# Substitutions in a minibinder for 2-amino-4-hydroxy-6-hydroxymethyldihydropteridine pyrophosphokinase

The target was 2-amino-4-hydroxy-6-hydroxymethyldihydropteridine pyrophosphokinase from Bacteroidales.

Target sequence: MAIVYLSLGSNLGDRHSLLSAALEMLQTRVGRLLTLSRFYETEPWGFESPHPFLNAVVALRSELKPQDILHITQAIERELGRTQKSNGGVYHDRPIDIDILLHSVYPKVQSPELELPHPQMWQRDFVRMPLSDVAPWLHPEAPTPNL

Starting binder: SKARVLANLKPVVKAFSAKNDKEYNKILDEWIKKVKNKKLRALVKKIRAEGEIEYLPRYPIKLFELIMEDL

The predicted pose of the binder on its target:
């Protein structure tokens, strides 16, 4: 059994409903919800959008390998994106983004489609702040407990 | 049911998104009125009695356990 940390974000449509659906799908398909950070409202990064993001980190208990989790999270993003596009669509945005940050059993992954630990998890405030809510001991400046 | 799980996850996401105690407490008051699961309602009432958003992270595992009972 692994502890898996995922970053969640939404800036399109009914963000609360989409994030709720994503959490339910993650529980059903990836593993048991352990904890959830606060949601941080942030400005769009790298593009213009009329809506700010809601970002959080969730911790799950899972038996799945990182690549299997990636397949599932990509399917969730497509399912929730397709639903929002059918509701009249908003140009250029994705309604839900899910990134894998860490996997306790496979702590280092290096492949074309997946890098763990996520290379930007401590550099982007919309990841760093919610990650600190759920796993402050993982911060580079913190004492290192047993994982 | 899935519909009941989603109905209880949405106020969780809203409460974890709240910017201040007033918004947070309003969300909890509205949620309490709609919660059908007696154990979940009792937990949300306990959280509401504390009334401070900074205490929200103290209950995540128990909260999810009660919400997911409806799956």
């Amino acid at each position: 059994m692994a502890i898996v940390y995922l970053s969640l974000g939404s800036n399109l449509g009914d963000r609360h409903s989409l994030l709720s659906a994503a959490l339910e799908m993650l529980q059903t398909r990836v593993g048991r919800l352990l904890t959830l950070s606060r949601f941080y409202e942030t400005e769009p990064w790298g593009f213009e959008s009329p809506h700010p993001f809601l970002n959080a980190v969730v911790a799950l208990r899972s038996e799945l390998k990182p690549q299997d989790i990636l397949h599932i999270t990509q399917a969730i993003e497509r399912e929730l994106g397709r639903t929002q596009k059918s509701n009249g669509g908003v140009y250029h945005d994705r309604p839900i983004d899910i990134d894998i940050l860490l996997h306790s059993v496979y702590p280092k992954v290096q492949s074309p489609e997946l890098e763990l630990p996520h290379p930007q998890m401590w550099q982007r405030d919309f990841v760093r702040m919610p990650l600190s809510d759920v796993a402050p001991w993982l911060h580079p400046e913190a004492p290192t407990p047993n994982l | 049911s899935k519909a009941r799980v989603l109905a209880n996850l949405k106020p969780v996401v809203k409460a974890f998104s709240a910017k201040n105690d007033k918004e947070y407490n309003k969300i909890l008051d509205e949620w309490i009125k709609k919660v059908k699961n007696k154990k979940l309602r009792a937990l949300v009432k306990k959280i509401r009695a504390e009334g401070e958003i900074e205490y929200l992270p103290r209950y995540p595992i128990k909260l999810f356990e009660l919400i997911m009972e409806d799956l």

All structures and binding outcomes here are computed predictions, and none has been measured.

## Step 1: F64Y

F64, in the binder's fourth helix, rested against the target's strand residues L33, T35 and L36. With tyrosine there, the design ranked far worse and could not be placed reliably on the target. The added hydroxyl may have had no room beside these leucines.

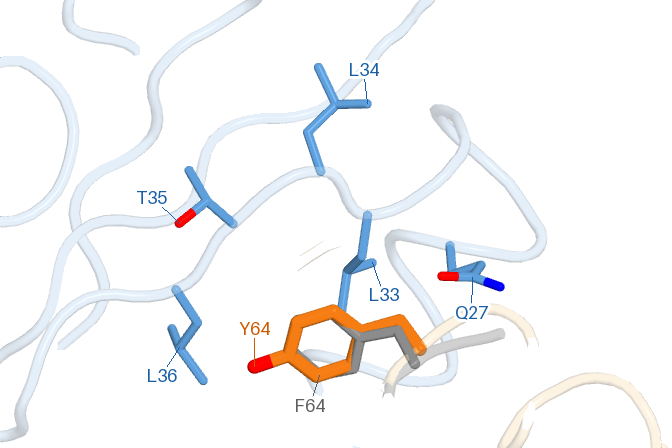
F64Y near target Q27 and L33 to L36, with the old side chain gray, the new one orange and target residues blue. These views use one predicted model apiece and draw its polar contacts as dashes; only those that persist from model to model count as bonds in the text.

## Step 2: F64Q

Glutamine replaced the same ring, and predicted binding was weaker. Q64 kept L33 but lost T35 and L36, although binder V5 and L6 picked up target E24 and A21. A flexible amide probably covered the strand less well than a flat ring.

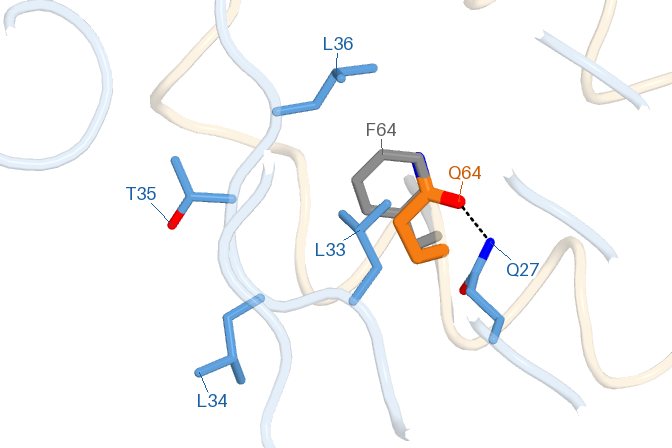
F64Q beside target Q27 and L33 to L36.

## Step 3: K2R and L9N

In the binder's first helix, K2 formed a salt bridge with target E24, while L9 lay against S20 and E24 and made a backbone hydrogen bond to S20. The pair was expected to hurt badly, and no dependable pose emerged. Arginine preserves the charge, so losing leucine's hydrophobic bulk is the likelier cause, but neither substitution was tried alone.

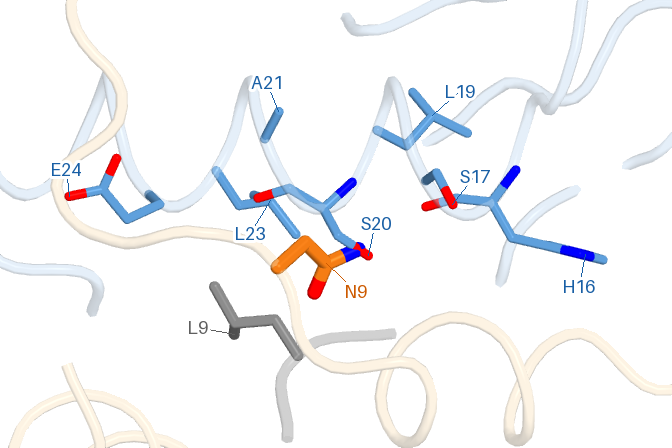
L9N, laid onto the earlier pose, near target S20, L23 and E24.

## Step 4: V13H

Binder V13, also in the first helix, nestled among target H16, L19, S20 and F39. Histidine ranked far worse, leaving the binding mode uncertain. Its polar ring was probably too large for the space.

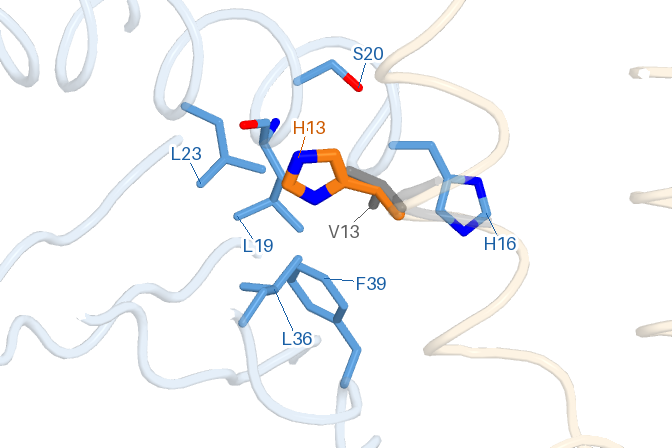
V13H, laid onto the earlier pose, among target H16, L19, S20 and F39.

## Step 5: K14M

The neighboring K14 touched only target H16. Methionine was predicted to be helpful, and this variant became the working design. M14 kept that contact, while binder L9 lost its hydrogen bond to S20. An uncharged, flexible chain may suit the histidine ring better, though the contacts alone did not explain the gain.

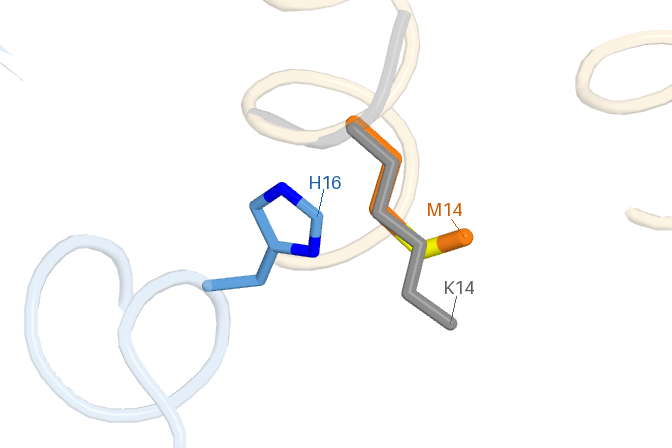
K14M next to target H16.

## Step 6: K10S

Binder K10 formed a salt bridge with target D14, leaned on H16, and hydrogen-bonded to S17 and, through the backbone, to S20. Predicted binding was much weaker with serine. Only the bond to S20 survived, suggesting that lysine's reach and positive charge mattered.

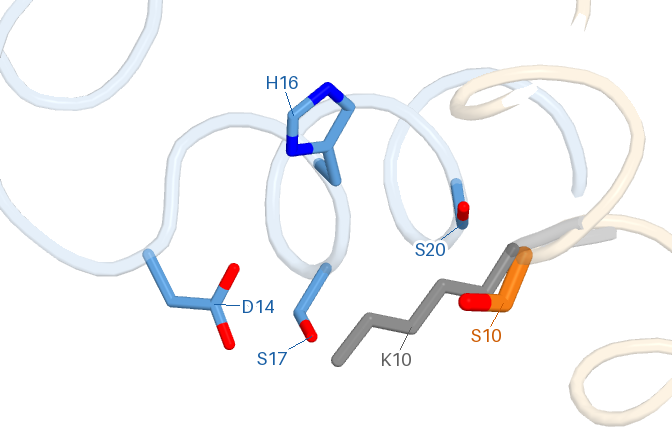
K10S with target D14, H16, S17 and S20.

## Step 7: K19L and E54D

K19, in a binder loop, paired with target E41, and E54 in the fourth helix grazed target R38. Changing both ranked far worse and gave no trustworthy complex. Leucine cannot form the salt bridge and aspartate has less reach than glutamate, so either could have contributed.

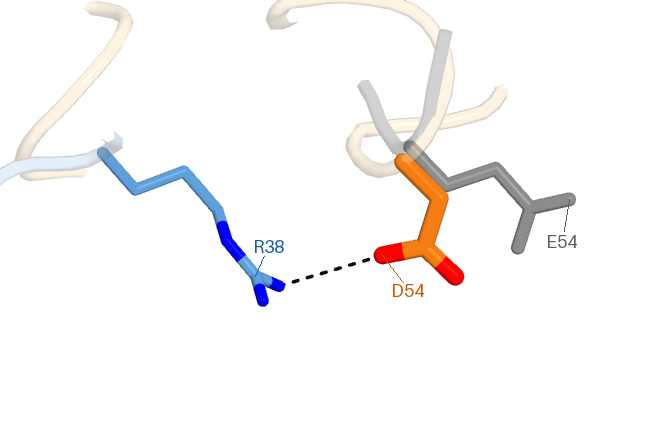
E54D near target R38.

## Step 8: L6D and F64L

In the working design, binder L6 sat against target E24, and F64 against L33 and L36. Together these substitutions were predicted to be very harmful. D6 only brushed S17, L64 traded L36 for T35, and binder P60 lost touch with T35. Repulsion between aspartate and E24 is plausible, as is a cost for removing the ring, but the two could not be separated.

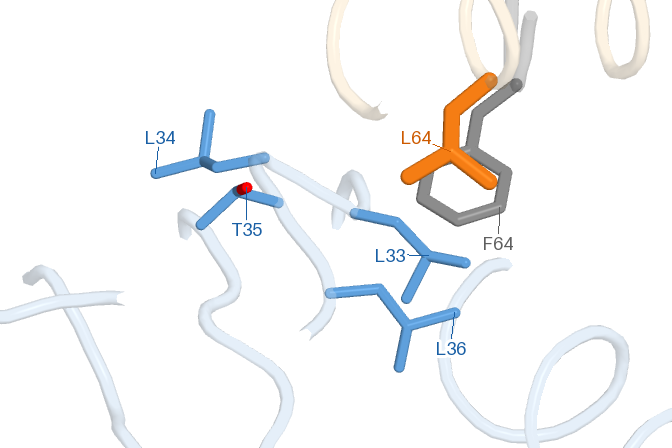
F64L against target L33 to L36.

## Step 9: E54I and F64Q

This step combined changes to binder E54, at the edge of target R38, and F64, on L33 and L36. The variant ranked far worse, with no reliable pose. F64Q had already been unfavorable alone, and removing a negative charge near R38 may have added to the cost.

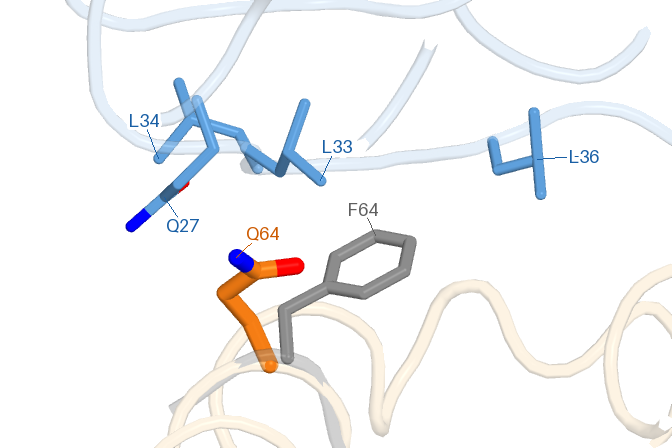
F64Q, laid onto the earlier pose, near target Q27, L33, L34 and L36.

## Step 10: K10E

Glutamate reversed the charge of binder K10, the partner of target D14, H16, S17 and S20. This was expected to hurt severely, and the model found no convincing placement. An acid facing D14 would probably be repelled, which fits the earlier sign that this site favors a positive charge.

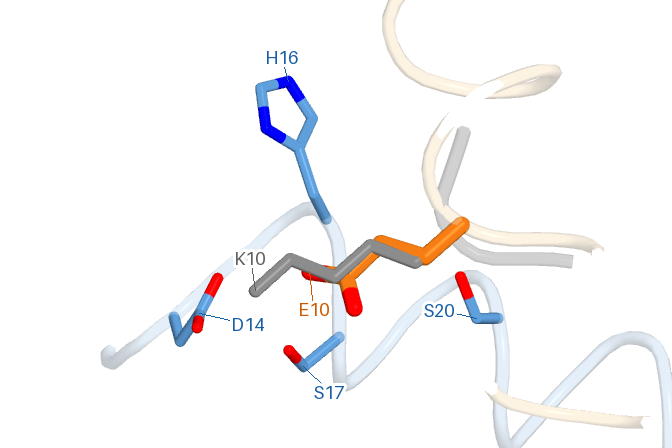
K10E, laid onto the earlier pose, with target D14, H16, S17 and S20.

## Step 11: P60S and I61A

In the binder's fourth helix, P60 touched target T35 and I61 touched L34. With both replaced, predicted binding was much stronger, and the pair entered the working design.

S60 kept T35, reached L36 and hydrogen-bonded to its backbone, while A61 still met L34. Binder I53 gained R38, F64 gained L23, and L9 recovered its bond to S20, although K2 no longer lay against E24. Serine offers a hydrogen bond that proline cannot, and the smaller alanine may have let the helix settle closer. Neither was tested separately, so the credit belongs to the pair.

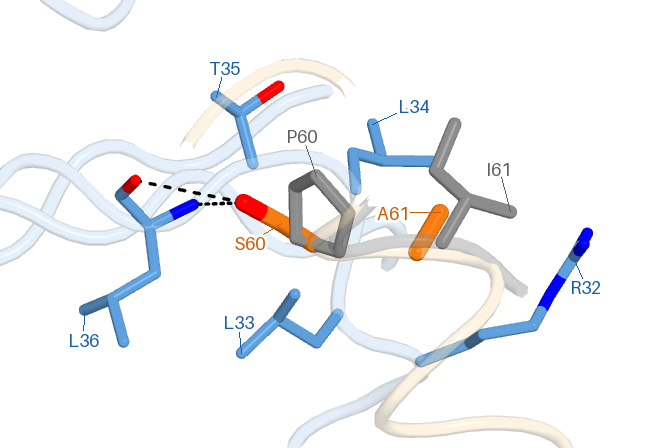
P60S and I61A along target R32 to L36.

## Step 12: V13I

Isoleucine added one carbon to binder V13, between target H16, L19, S20 and F39. The design ranked far worse. I13 kept those neighbors and reached L23, and binder A18 gained a backbone hydrogen bond to R38, but F64 lost Q27. The added contacts did not explain the drop, though slight crowding may have shifted the helices.

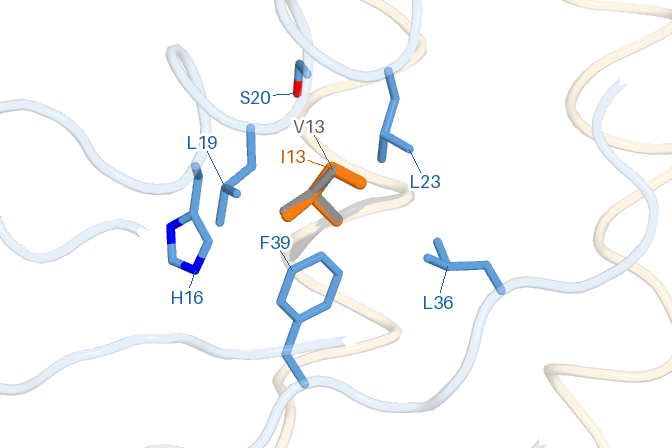
V13I among target H16, L19, S20, L23 and F39.

## Step 13: F64H

By now, binder F64 touched target L23, Q27, L33 and L36. Histidine was predicted to be harmless, ranking about the same, and the working design kept phenylalanine. H64 retained only Q27 and L33, while binder A18 gained a backbone hydrogen bond to R38. A compact flat ring may be enough here, even a polar one, at least alongside S60 and A61.

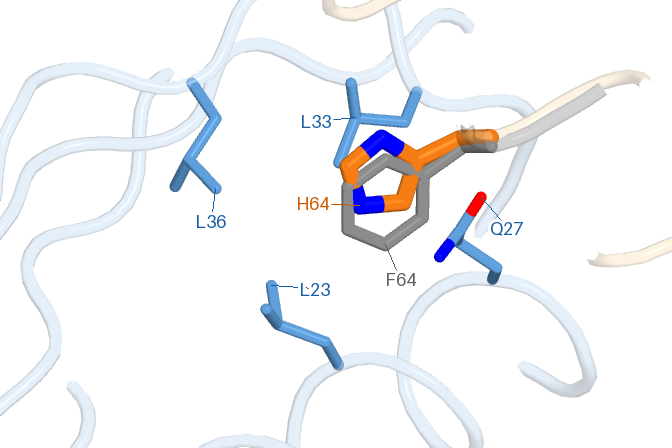
F64H with target L23, Q27, L33 and L36.

## Step 14: L6F and L9R

Both binder leucines lay against target E24, and L9 also contacted S20. Replacing them made predicted binding far weaker. F6 found no stable partner. R9 formed a salt bridge with E24, but binder K2 lost its own, and K10 lost its hydrogen bonds to S17 and S20. Arginine may have competed with K2, or the added bulk of either residue may have displaced the helix.

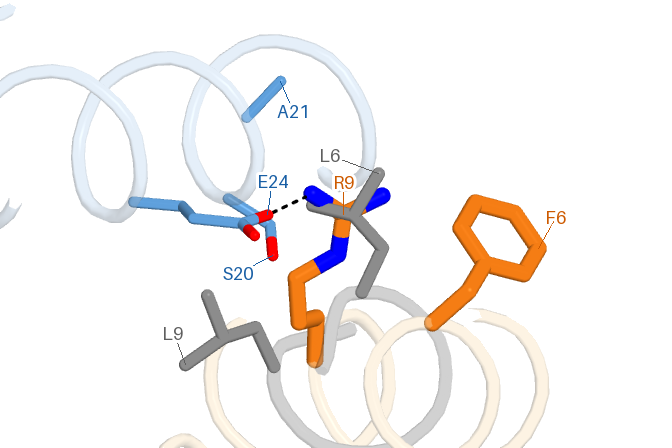
L6F and L9R facing target S20, A21 and E24.

## Step 15: V13I and F16Y

Alongside V13, in its niche by target L19 and F39, binder F16 lay across L36, S37, R38 and F39 and shared a backbone-to-backbone hydrogen bond with F39. The double substitution ranked far worse. Y16 kept all these contacts, I13 again reached L23, and binder S60 no longer rested on L36. Since V13I alone had fared similarly, the result said little about tyrosine.

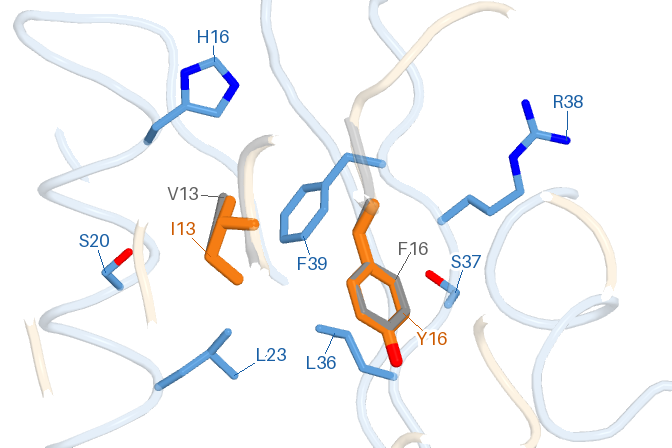
V13I and F16Y with target H16, S20, L23 and L36 to F39.

## Step 16: V13A

Alanine shortened the binder side chain that met target H16, L19, S20 and F39. It was expected to hurt, though less than the larger replacements. A13 lost L19 and S20, and the binder's S17 made new contacts with target H16, F39 and L54. Alanine probably underfilled a space that histidine and isoleucine overfilled.

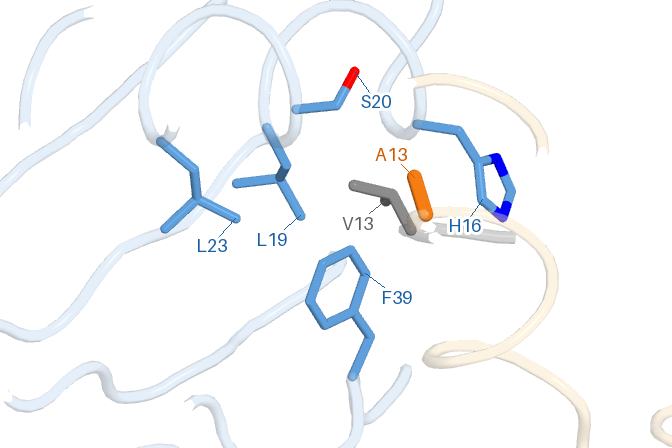
V13A among target H16, L19, S20, L23 and F39.

## Step 17: F16L

Leucine replaced binder F16, which spanned target L36 to F39. Predicted binding was stronger, and the substitution was kept. L16 gave up S37 but held L36, R38, F39 and the backbone hydrogen bond, while binder L9 lost its bond to S20. The ring was apparently dispensable, and a smaller hydrophobic group may fit more comfortably, although no new contact accounted for the gain.

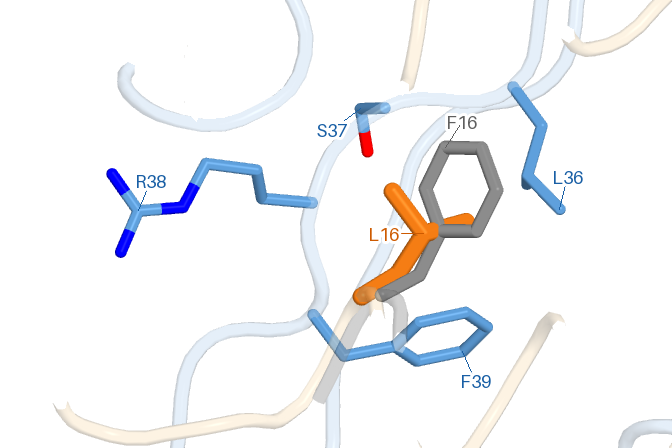
F16L against target L36, S37, R38 and F39.

## The final design

The best design carried K14M, F16L, P60S and I61A. It ranked far better than the start, and its interface was predicted with confidence.

Final binder: SKARVLANLKPVVMALSAKNDKEYNKILDEWIKKVKNKKLRALVKKIRAEGEIEYLPRYSAKLFELIMEDL

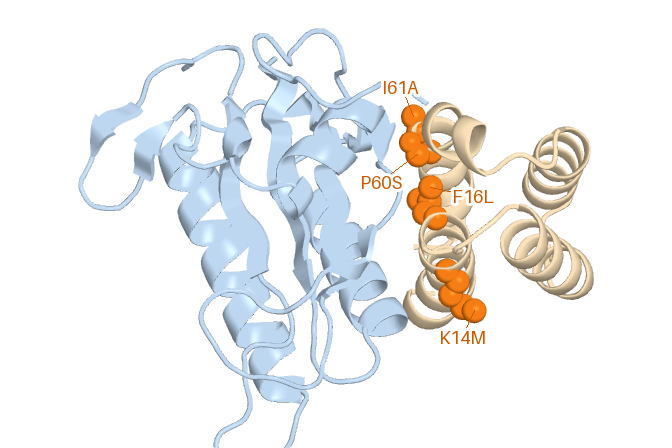
The final complex, with the target pale blue, the binder pale orange and side chains that differ from the start as orange spheres.

## What this target wants from a binder

Along the binder's first helix, the predictions favor lysine at position 10, facing target D14, and valine at 13, between L19 and F39. Methionine at 14 suits target H16, and leucine at 16 covers L36 and R38 while its backbone bonds to F39. K2, L6 and L9 line the target helix around E24 and seem worth keeping, though they were only changed in pairs.

On the fourth helix, the predictions favor serine at 60 together with alanine at 61, allowing a hydrogen bond to the backbone of target L36. Position 64, beside target L33, does best with a compact ring, either phenylalanine or histidine.

They disfavor serine or glutamate at 10, both larger and smaller residues at 13, and tyrosine or glutamine at 64. Across this surface, fit appears to matter more than added bulk or extra contacts.